The starting design was a 76-residue helical minibinder modelled against a CXXC motif containing zinc binding protein from Mesangiospermae.

Target sequence: MVNFLLMITAELENLTNLQPQGGCDDPNFTYYFKLKCGNCGEVTQKETCVSLNETVPLPKGKGTTNLVQKCKFCGREGIVLMIPGRGRPLTLKTSESEKYAPLMVFDCRGIEPVDFAFGDGWKVESTKGTKFDCFDLSGGEYADYDENGGFPITVSNLRATFVVVK

Starting binder sequence: NLPYAREYESNKAFFDSLVENGNLEKSILRSLAVSQALAIFRFVRDHEETGFNAEDQELYDQMVDLLKAILKEIRQ

A model of the two together, with the target as the first chain:
């Protein structure tokens, strides 16, 4: 069992607090990533999606998890459980320092997450407090104009990594 | 300001061509909006020490007007 912390960063112009629409523990926010088999090392071709509100029964015992999937190449069973509570918004200060903000923990058995993909369902606020809601980052970037602030805003140069944590 | 004016004219010509031909694919418009917003940021940054004279302010206003026009098409 290995805990993987998803960490993200981006270039923010005139923006702060990039995060899922419902916050970092948003039960409806969908995470997209590929799976690397812990036994044979094969990586899935398609992205898997998980969210806190989407659960499945554990294969053995009682309880639920967020994903159960067998490796198509070697048959190793993989289990992913999402652990909320460690996420923080990506602040302007963190972005300017070229540092990453934590988003979600994935407790993985038999597999590891790789290649996070940015999807829709994001929110951010301008440095003047104007809210920009429910926007899509699947194109790798987002631009708008803050009428109250009198300036454009952008999110660009999206990056993510999975880090092993305790 | 000649490089910035050329970039503005290029972006404007491309946008006007998209509108004229009815080729308003949102992925293209979003990419152009980001390019235009970044051009505005570079212009502001490069004039930070000197500030804007009247010519600078006029170009800035044109650049912002183009960005707003692109965003309006995205929202439709």
């Amino acid at each position: 069992m290995v805990n993987f912390l998803l960490m993200i960063t981006a270039e923010l112009e005139n923006l702060t607090n990039l995060q899922p629409q419902g916050g970092c523990d948003d039960p409806n926010f969908t995470y997209y990533f590929k799976l690397k088999c812990g036994n044979c090392g094969e990586v899935t071709q398609k992205e898997t999606c998980v969210s806190l509100n989407e659960t499945v029964p554990l294969p053995k015992g009682k309880g639920t998890t967020n994903l159960v999937q067998k490796c198509k190449f070697c048959g190793r069973e993989g289990i992913v459980l999402m652990i909320p509570g460690r996420g923080r918004p990506l602040t302007l200060k963190t972005s300017e320092s070229e540092k990453y903000a934590p988003l979600m923990v994935f407790d993985c058995r038999g597999i590891e997450p790789v290649d996070f993909a940015f999807g829709d369902g994001w929110k951010v606020e301008s440095t003047k407090g104007t809210k920009f809601d429910c926007f899509d980052l699947s194109g790798g970037e987002y631009a708008d104009y803050d009428e109250n602030g009198g300036f454009p805003i952008t999110v660009s140069n999206l990056r993510a990594t999975f880090v092993v944590v305790k | 300001n000649l490089p910035y004016a050329r970039e503005y004219e290029s972006n404007k010509a491309f946008f006007d061509s998209l509108v004229e031909n009815g080729n308003l694919e949102k992925s293209i418009l979003r990419s152009l909006a980001v390019s235009q917003a970044l051009a505005i940021f570079r212009f502001v940054r490069d004039h930070e020490e000197t500030g804007f004279n009247a010519e600078d302010q006029e170009l800035y206003d044109q650049m912002v007007d183009l960005l707003k026009a692109i965003l309006k098409e995205i929202r439709q």

All structures and outcomes described here were computed, and none was measured experimentally.

Helices 2 and 3 of the binder lay across a target surface formed mostly by strands. From helix 2, V34 rested on target E141, Y142 and A143, I40 on P152, and F41 on E13, P152, I153 and T154. From helix 3, V64 and K68 lay against target Y145, L67 against P152, and L71 against D144 and Y145. Salt bridges joined binder K68 to target E147 and binder R75 to target D144.

Each variant carried a substitution in the binder and was compared with the baseline, the best design up to that point. Substitutions were carried forward only where stated.

## Variant 1: V34R

V34R, in helix 2, ranked lower than the starting design. Arginine formed a salt bridge with target E141 and reached S156, but gave up valine's packing against Y142 and A143. The new charge pair apparently did not make up for the loss of a compact nonpolar contact with the strand.

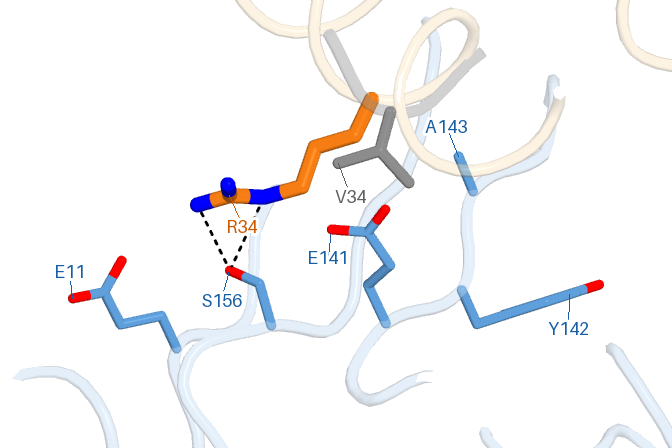
V34R is shown with target E11, E141, Y142, A143 and S156, with the old side chain in gray, the new one in orange and target residues in blue. The close-ups each come from a single predicted structure, whose polar contacts are dashed; a bond that most other predictions lack is treated as absent in the text.

## Variant 2: K68M

The helix 3 substitution K68M was computed to be unfavorable. Methionine still lay against target Y145, which binder L67 now also touched, but the salt bridge to target E147 was gone. Because methionine resembles lysine's hydrocarbon stem, the missing charge was a plausible cause.

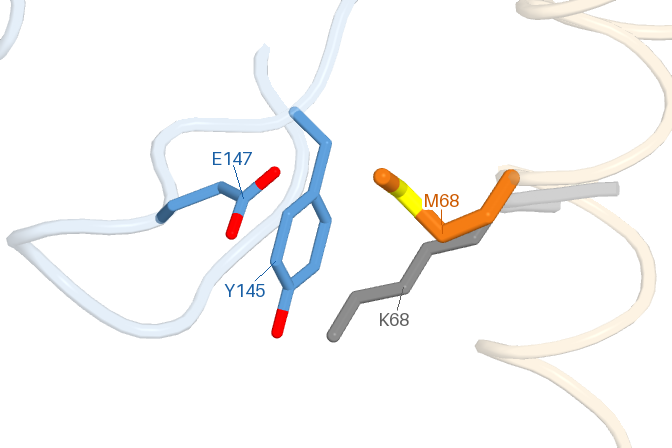
K68M is shown beside target Y145 and E147.

## Variant 3: K68W

K68W ranked far lower than the baseline. Tryptophan packed against target Y145 and E147 without replacing the salt bridge. Binder L67 gained contact with Y145, while F41, on helix 2, lost target P152, I153 and T154. The bulky ring may have shifted the way the binder sat.

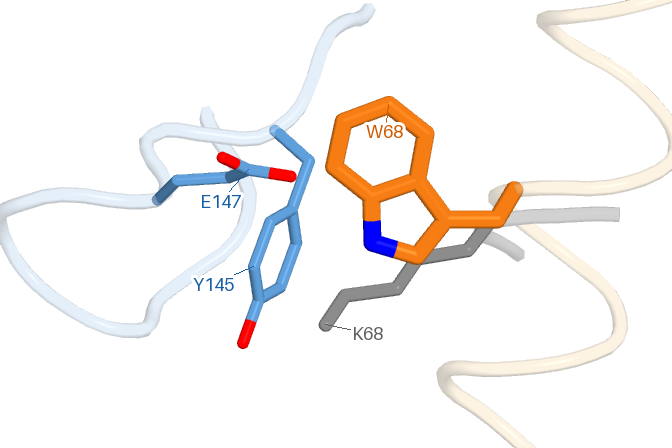
K68W is shown with target Y145 and E147.

## Variant 4: K68A

Shortening the same side chain with K68A was computed to be strongly unfavorable. The binder could not be placed reliably on the target, so no new contacts could be assigned. Alanine lacks both the stem that had covered target Y145 and the charge that had paired with E147, which may explain the size of the drop.

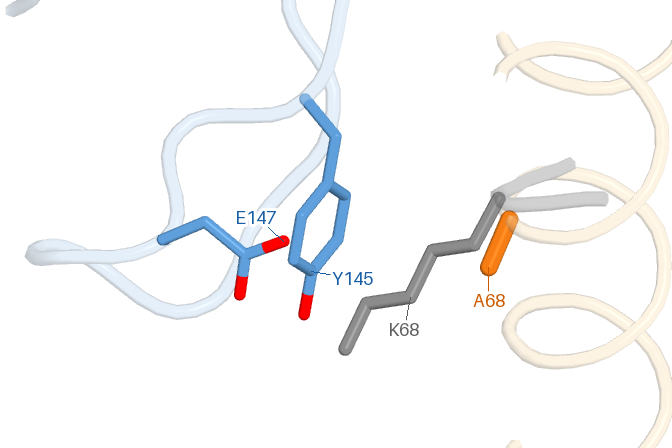
The K68A site is shown with target Y145 and E147.

## Variant 5: R75V

With R75V, near the end of helix 3, the design ranked lower. Arginine had formed a salt bridge with target D144, whereas valine made no consistent contact with the target. Engaging this aspartate probably required a long, positively charged side chain.

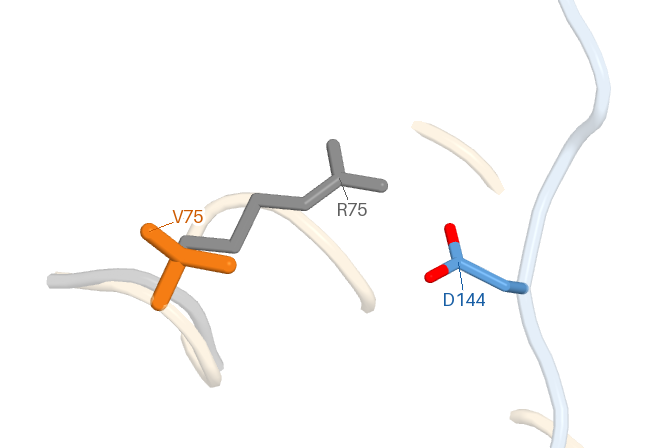
R75V is shown with target D144.

## Variant 6: K68V

K68V ranked below the baseline. Like methionine, valine preserved the contact with target Y145 and lost the salt bridge to E147. Both cost less than alanine, suggesting that a medium-sized nonpolar side chain supplied part of lysine's contribution.

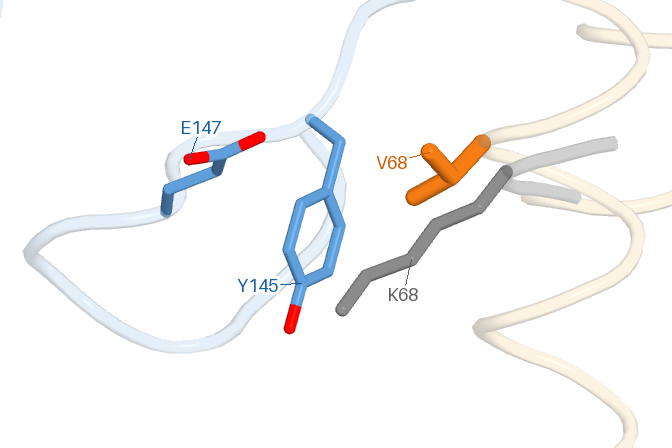
K68V is shown alongside target Y145 and E147.

## Variant 7: L38K

L38K, in helix 2, ranked far higher and became the new baseline. Leucine had only grazed target T154, while lysine formed a salt bridge with E11 and a hydrogen bond to S156. The gain probably came from replacing an underused hydrophobic group with a flexible amine suited to this acidic, polar patch.

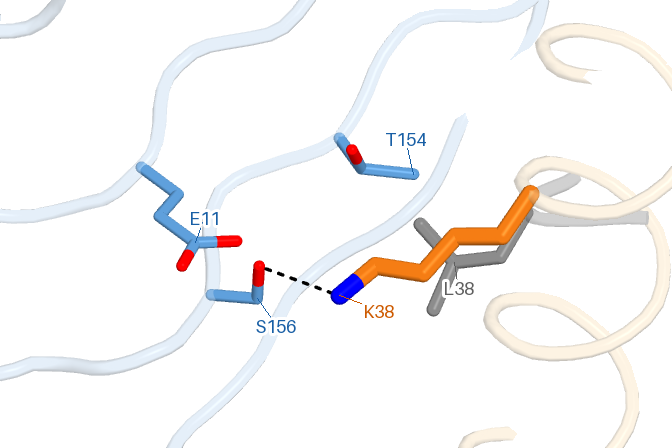
L38K is shown with target E11, T154 and S156.

## Variant 8: L71F

On the L38K baseline, the helix 3 substitution L71F was computed to be strongly unfavorable. Phenylalanine retained leucine's contacts with target D144 and Y145 and added A143, but binder Y60 lost its hydrogen bond to the backbone of target G150. The larger, rigid ring may have fitted poorly, although the contacts alone did not explain so large a drop.

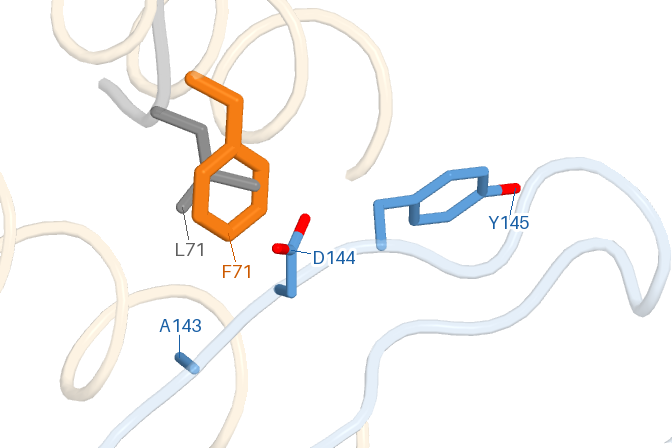
L71F is shown beside target A143, D144 and Y145.

## Variant 9: Y60K

Y60K, in helix 3, left the ranking about the same and was not kept. Tyrosine's hydrogen bond to the target G150 backbone disappeared, and lysine found no lasting partner. Elsewhere, binder V34 picked up target Y142, binder K38 paired with target E13, and binder F41 exchanged target P152, I153 and T154 for N14. Either the hydrogen bond contributed little or the new contacts offset the losses.

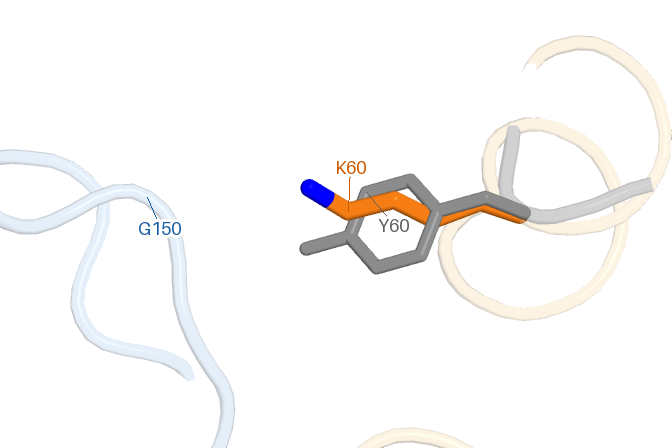
Y60K is shown with target G150.

## Variant 10: K68W

K68W, now made in the presence of K38, again ranked far lower. Tryptophan lay against target Y145 and E147 at the cost of the salt bridge. Binder F41 gained target N14 but lost T154, binder L71 left target Y145, and a salt bridge between binder R45 and target E13 broke. In both backgrounds, bulk at position 68 appeared to disturb distant parts of the interface.

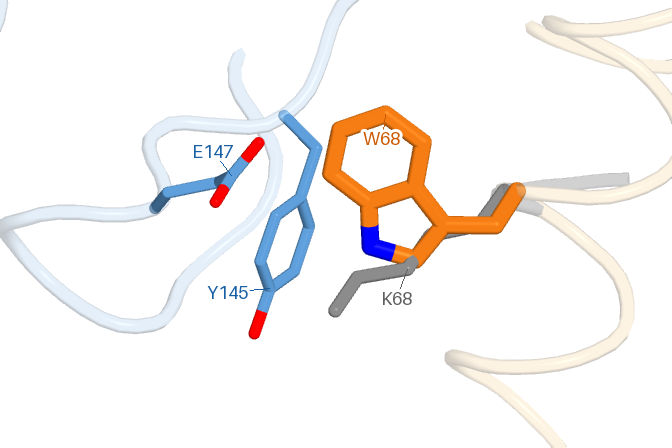
K68W is shown next to target Y145 and E147.

## Variant 11: R30M

The helix 2 substitution R30M was computed to be favorable and joined L38K in the baseline. Arginine had made only marginal contact with target E141, whereas methionine settled against Y142 and A143. A flexible nonpolar chain probably suited these residues, extending the packing already provided by binder V34.

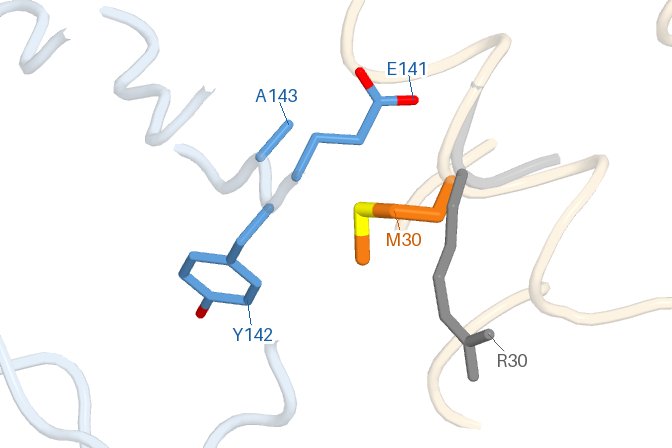
R30M is shown with target E141, Y142 and A143.

## Variant 12: F41I

F41I, in helix 2, ranked about level with the R30M+L38K baseline and was not retained. Isoleucine kept the contacts with target E13 and P152 but did not reach I153 or T154. The additional reach of the aromatic ring therefore seemed dispensable.

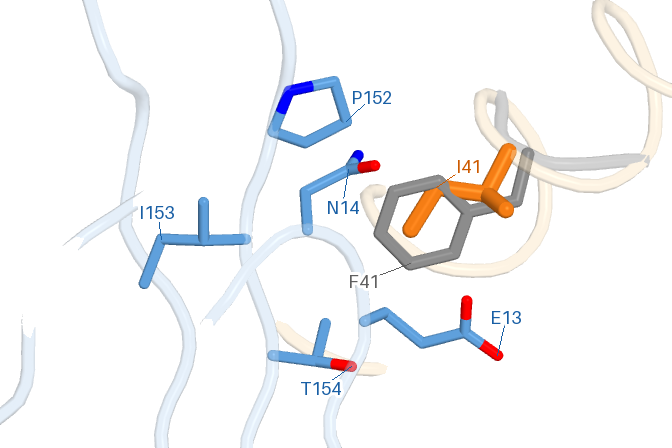
F41I is shown among target E13, N14, P152, I153 and T154.

## Variant 13: L71H

With L71H, the design ranked far lower. Histidine stayed against target D144 and formed hydrogen bonds to it and to the A143 backbone, but lost leucine's contact with Y145. Polar groups must shed water to pair at an interface, so these bonds may have returned little. Together with L71F, the result suggested that leucine fitted this site better than a flat ring.

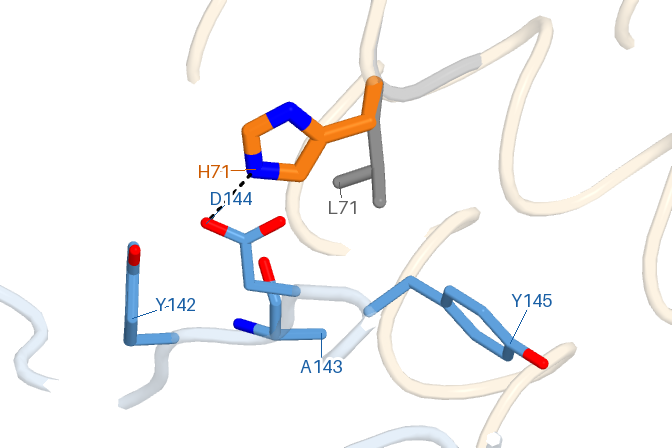
L71H is shown with target Y142, A143, D144 and Y145.

## Variant 14: V64L

V64L, in helix 3, was computed to be roughly neutral, and the baseline stood. Leucine kept valine's contact with target Y145 and added P152, while binder K68 lost its salt bridge to target E147. The extra packing may have balanced that loss.

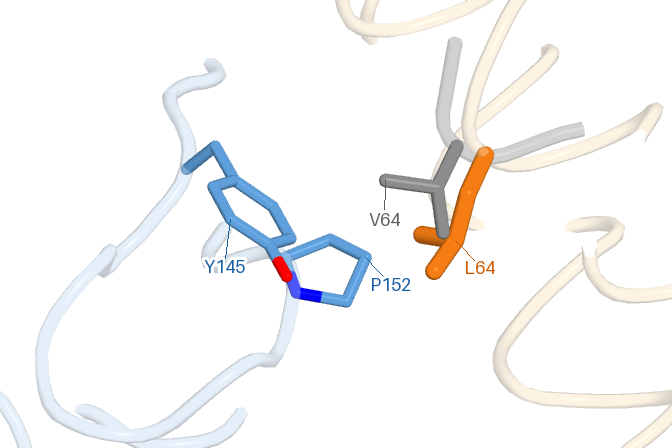
V64L is shown beside target Y145 and P152.

## Variant 15: A37Y

A37Y, in helix 2, ranked far below the baseline. Alanine had sat against target P152, but the tyrosine variant yielded no dependable model of the complex. Crowding was a likely cause, though there were no contacts from which to confirm it.

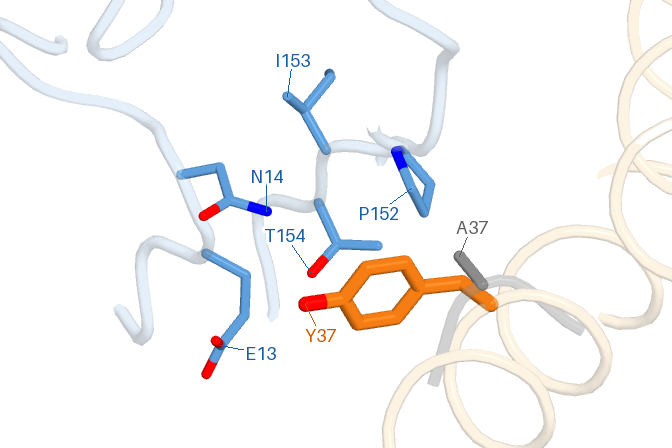
The A37Y site is shown with target E13, N14, P152, I153 and T154.

## Variant 16: A37F

A37F was computed to be strongly unfavorable. The ring spread beyond target P152 to E13, I153 and T154. Meanwhile, binder K38 lost its hydrogen bond to target S156, and binder F41 lost target E13 and P152. The new phenylalanine seemed to gain its contacts by displacing its neighbors.

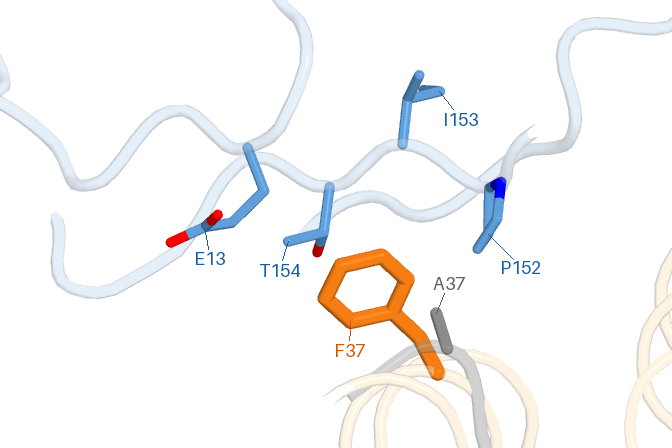
A37F is shown with target E13, P152, I153 and T154.

## Variant 17: R42K

The ranking was essentially unchanged by R42K, which was not carried forward. Neither arginine nor lysine at this helix 2 position engaged the target persistently, and the exchange preserved the positive charge, consistent with the neutral result.

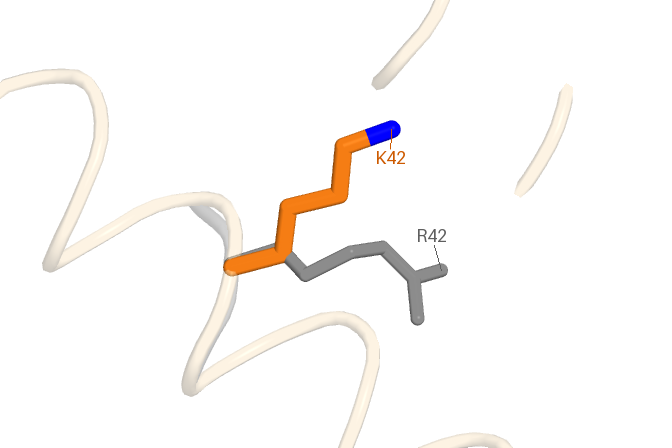
R42K is shown with no target residue near enough to be drawn.

## Variant 18: A37I

A37I ranked far lower. Isoleucine added target A143 and T154 to alanine's contact with P152. However, binder V34 came away from A143, binder I40 left P152, and the hydrogen bond from binder K38 to target S156 was lost. Since aliphatic and aromatic replacements all fared poorly, size was the likely constraint at position 37.

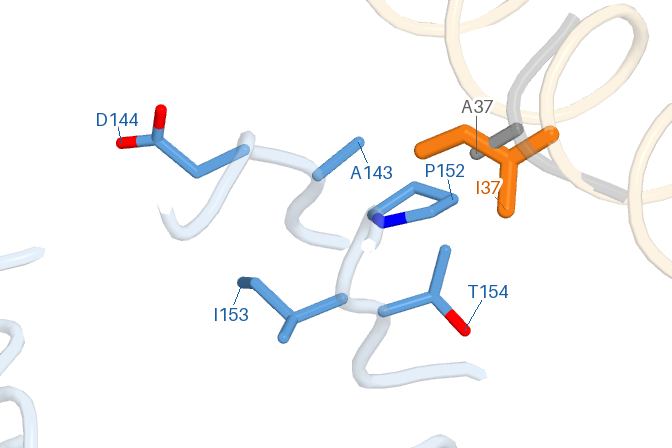
A37I is shown with target A143, D144, P152, I153 and T154.

## Final design and target preferences

The best design overall was R30M+L38K, which ranked far higher than the start and had a confidently predicted interface.

Final binder sequence: NLPYAREYESNKAFFDSLVENGNLEKSILMSLAVSQAKAIFRFVRDHEETGFNAEDQELYDQMVDLLKAILKEIRQ

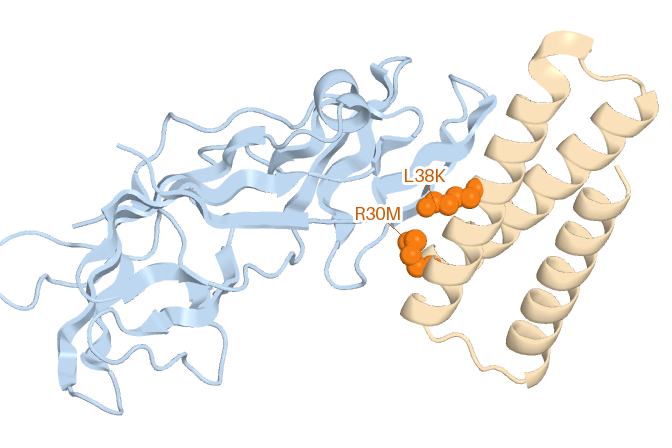
The whole final complex is shown with the target in pale blue, the binder in pale orange and the R30M+L38K side chains as orange spheres.

The predictions favored a closely fitted nonpolar face over the target's strands. Binder M30 and V34 covered target Y142 and A143. Binder A37, I40, F41 and L67 gathered around target P152, and binder V64, L71 and the stem of K68 lay on target Y145. Among the residues compared, methionine was preferred at position 30, valine at 34, the small alanine at 37 and leucine at 71. There was more latitude at 41 and 64, which each accepted another hydrophobic residue, and at 42 and 60, which accepted lysine.

Around this face, the predictions favored long, positively charged side chains, with binder K68 paired to target E147, R75 to D144, and K38 hydrogen-bonded to S156. The salt bridge from K38 to target E11 appeared when the lysine was introduced but was not among the final model's contacts, making it less certain.

The changes computed to be most costly were larger residues at 37, rings at 71, and tryptophan or alanine at 68. Methionine or valine at 68, valine at 75 and arginine at 34 were also disfavored. Added contacts were a poor guide on their own, since several side chains that touched more of the target ranked far lower as other binder residues lost their hold.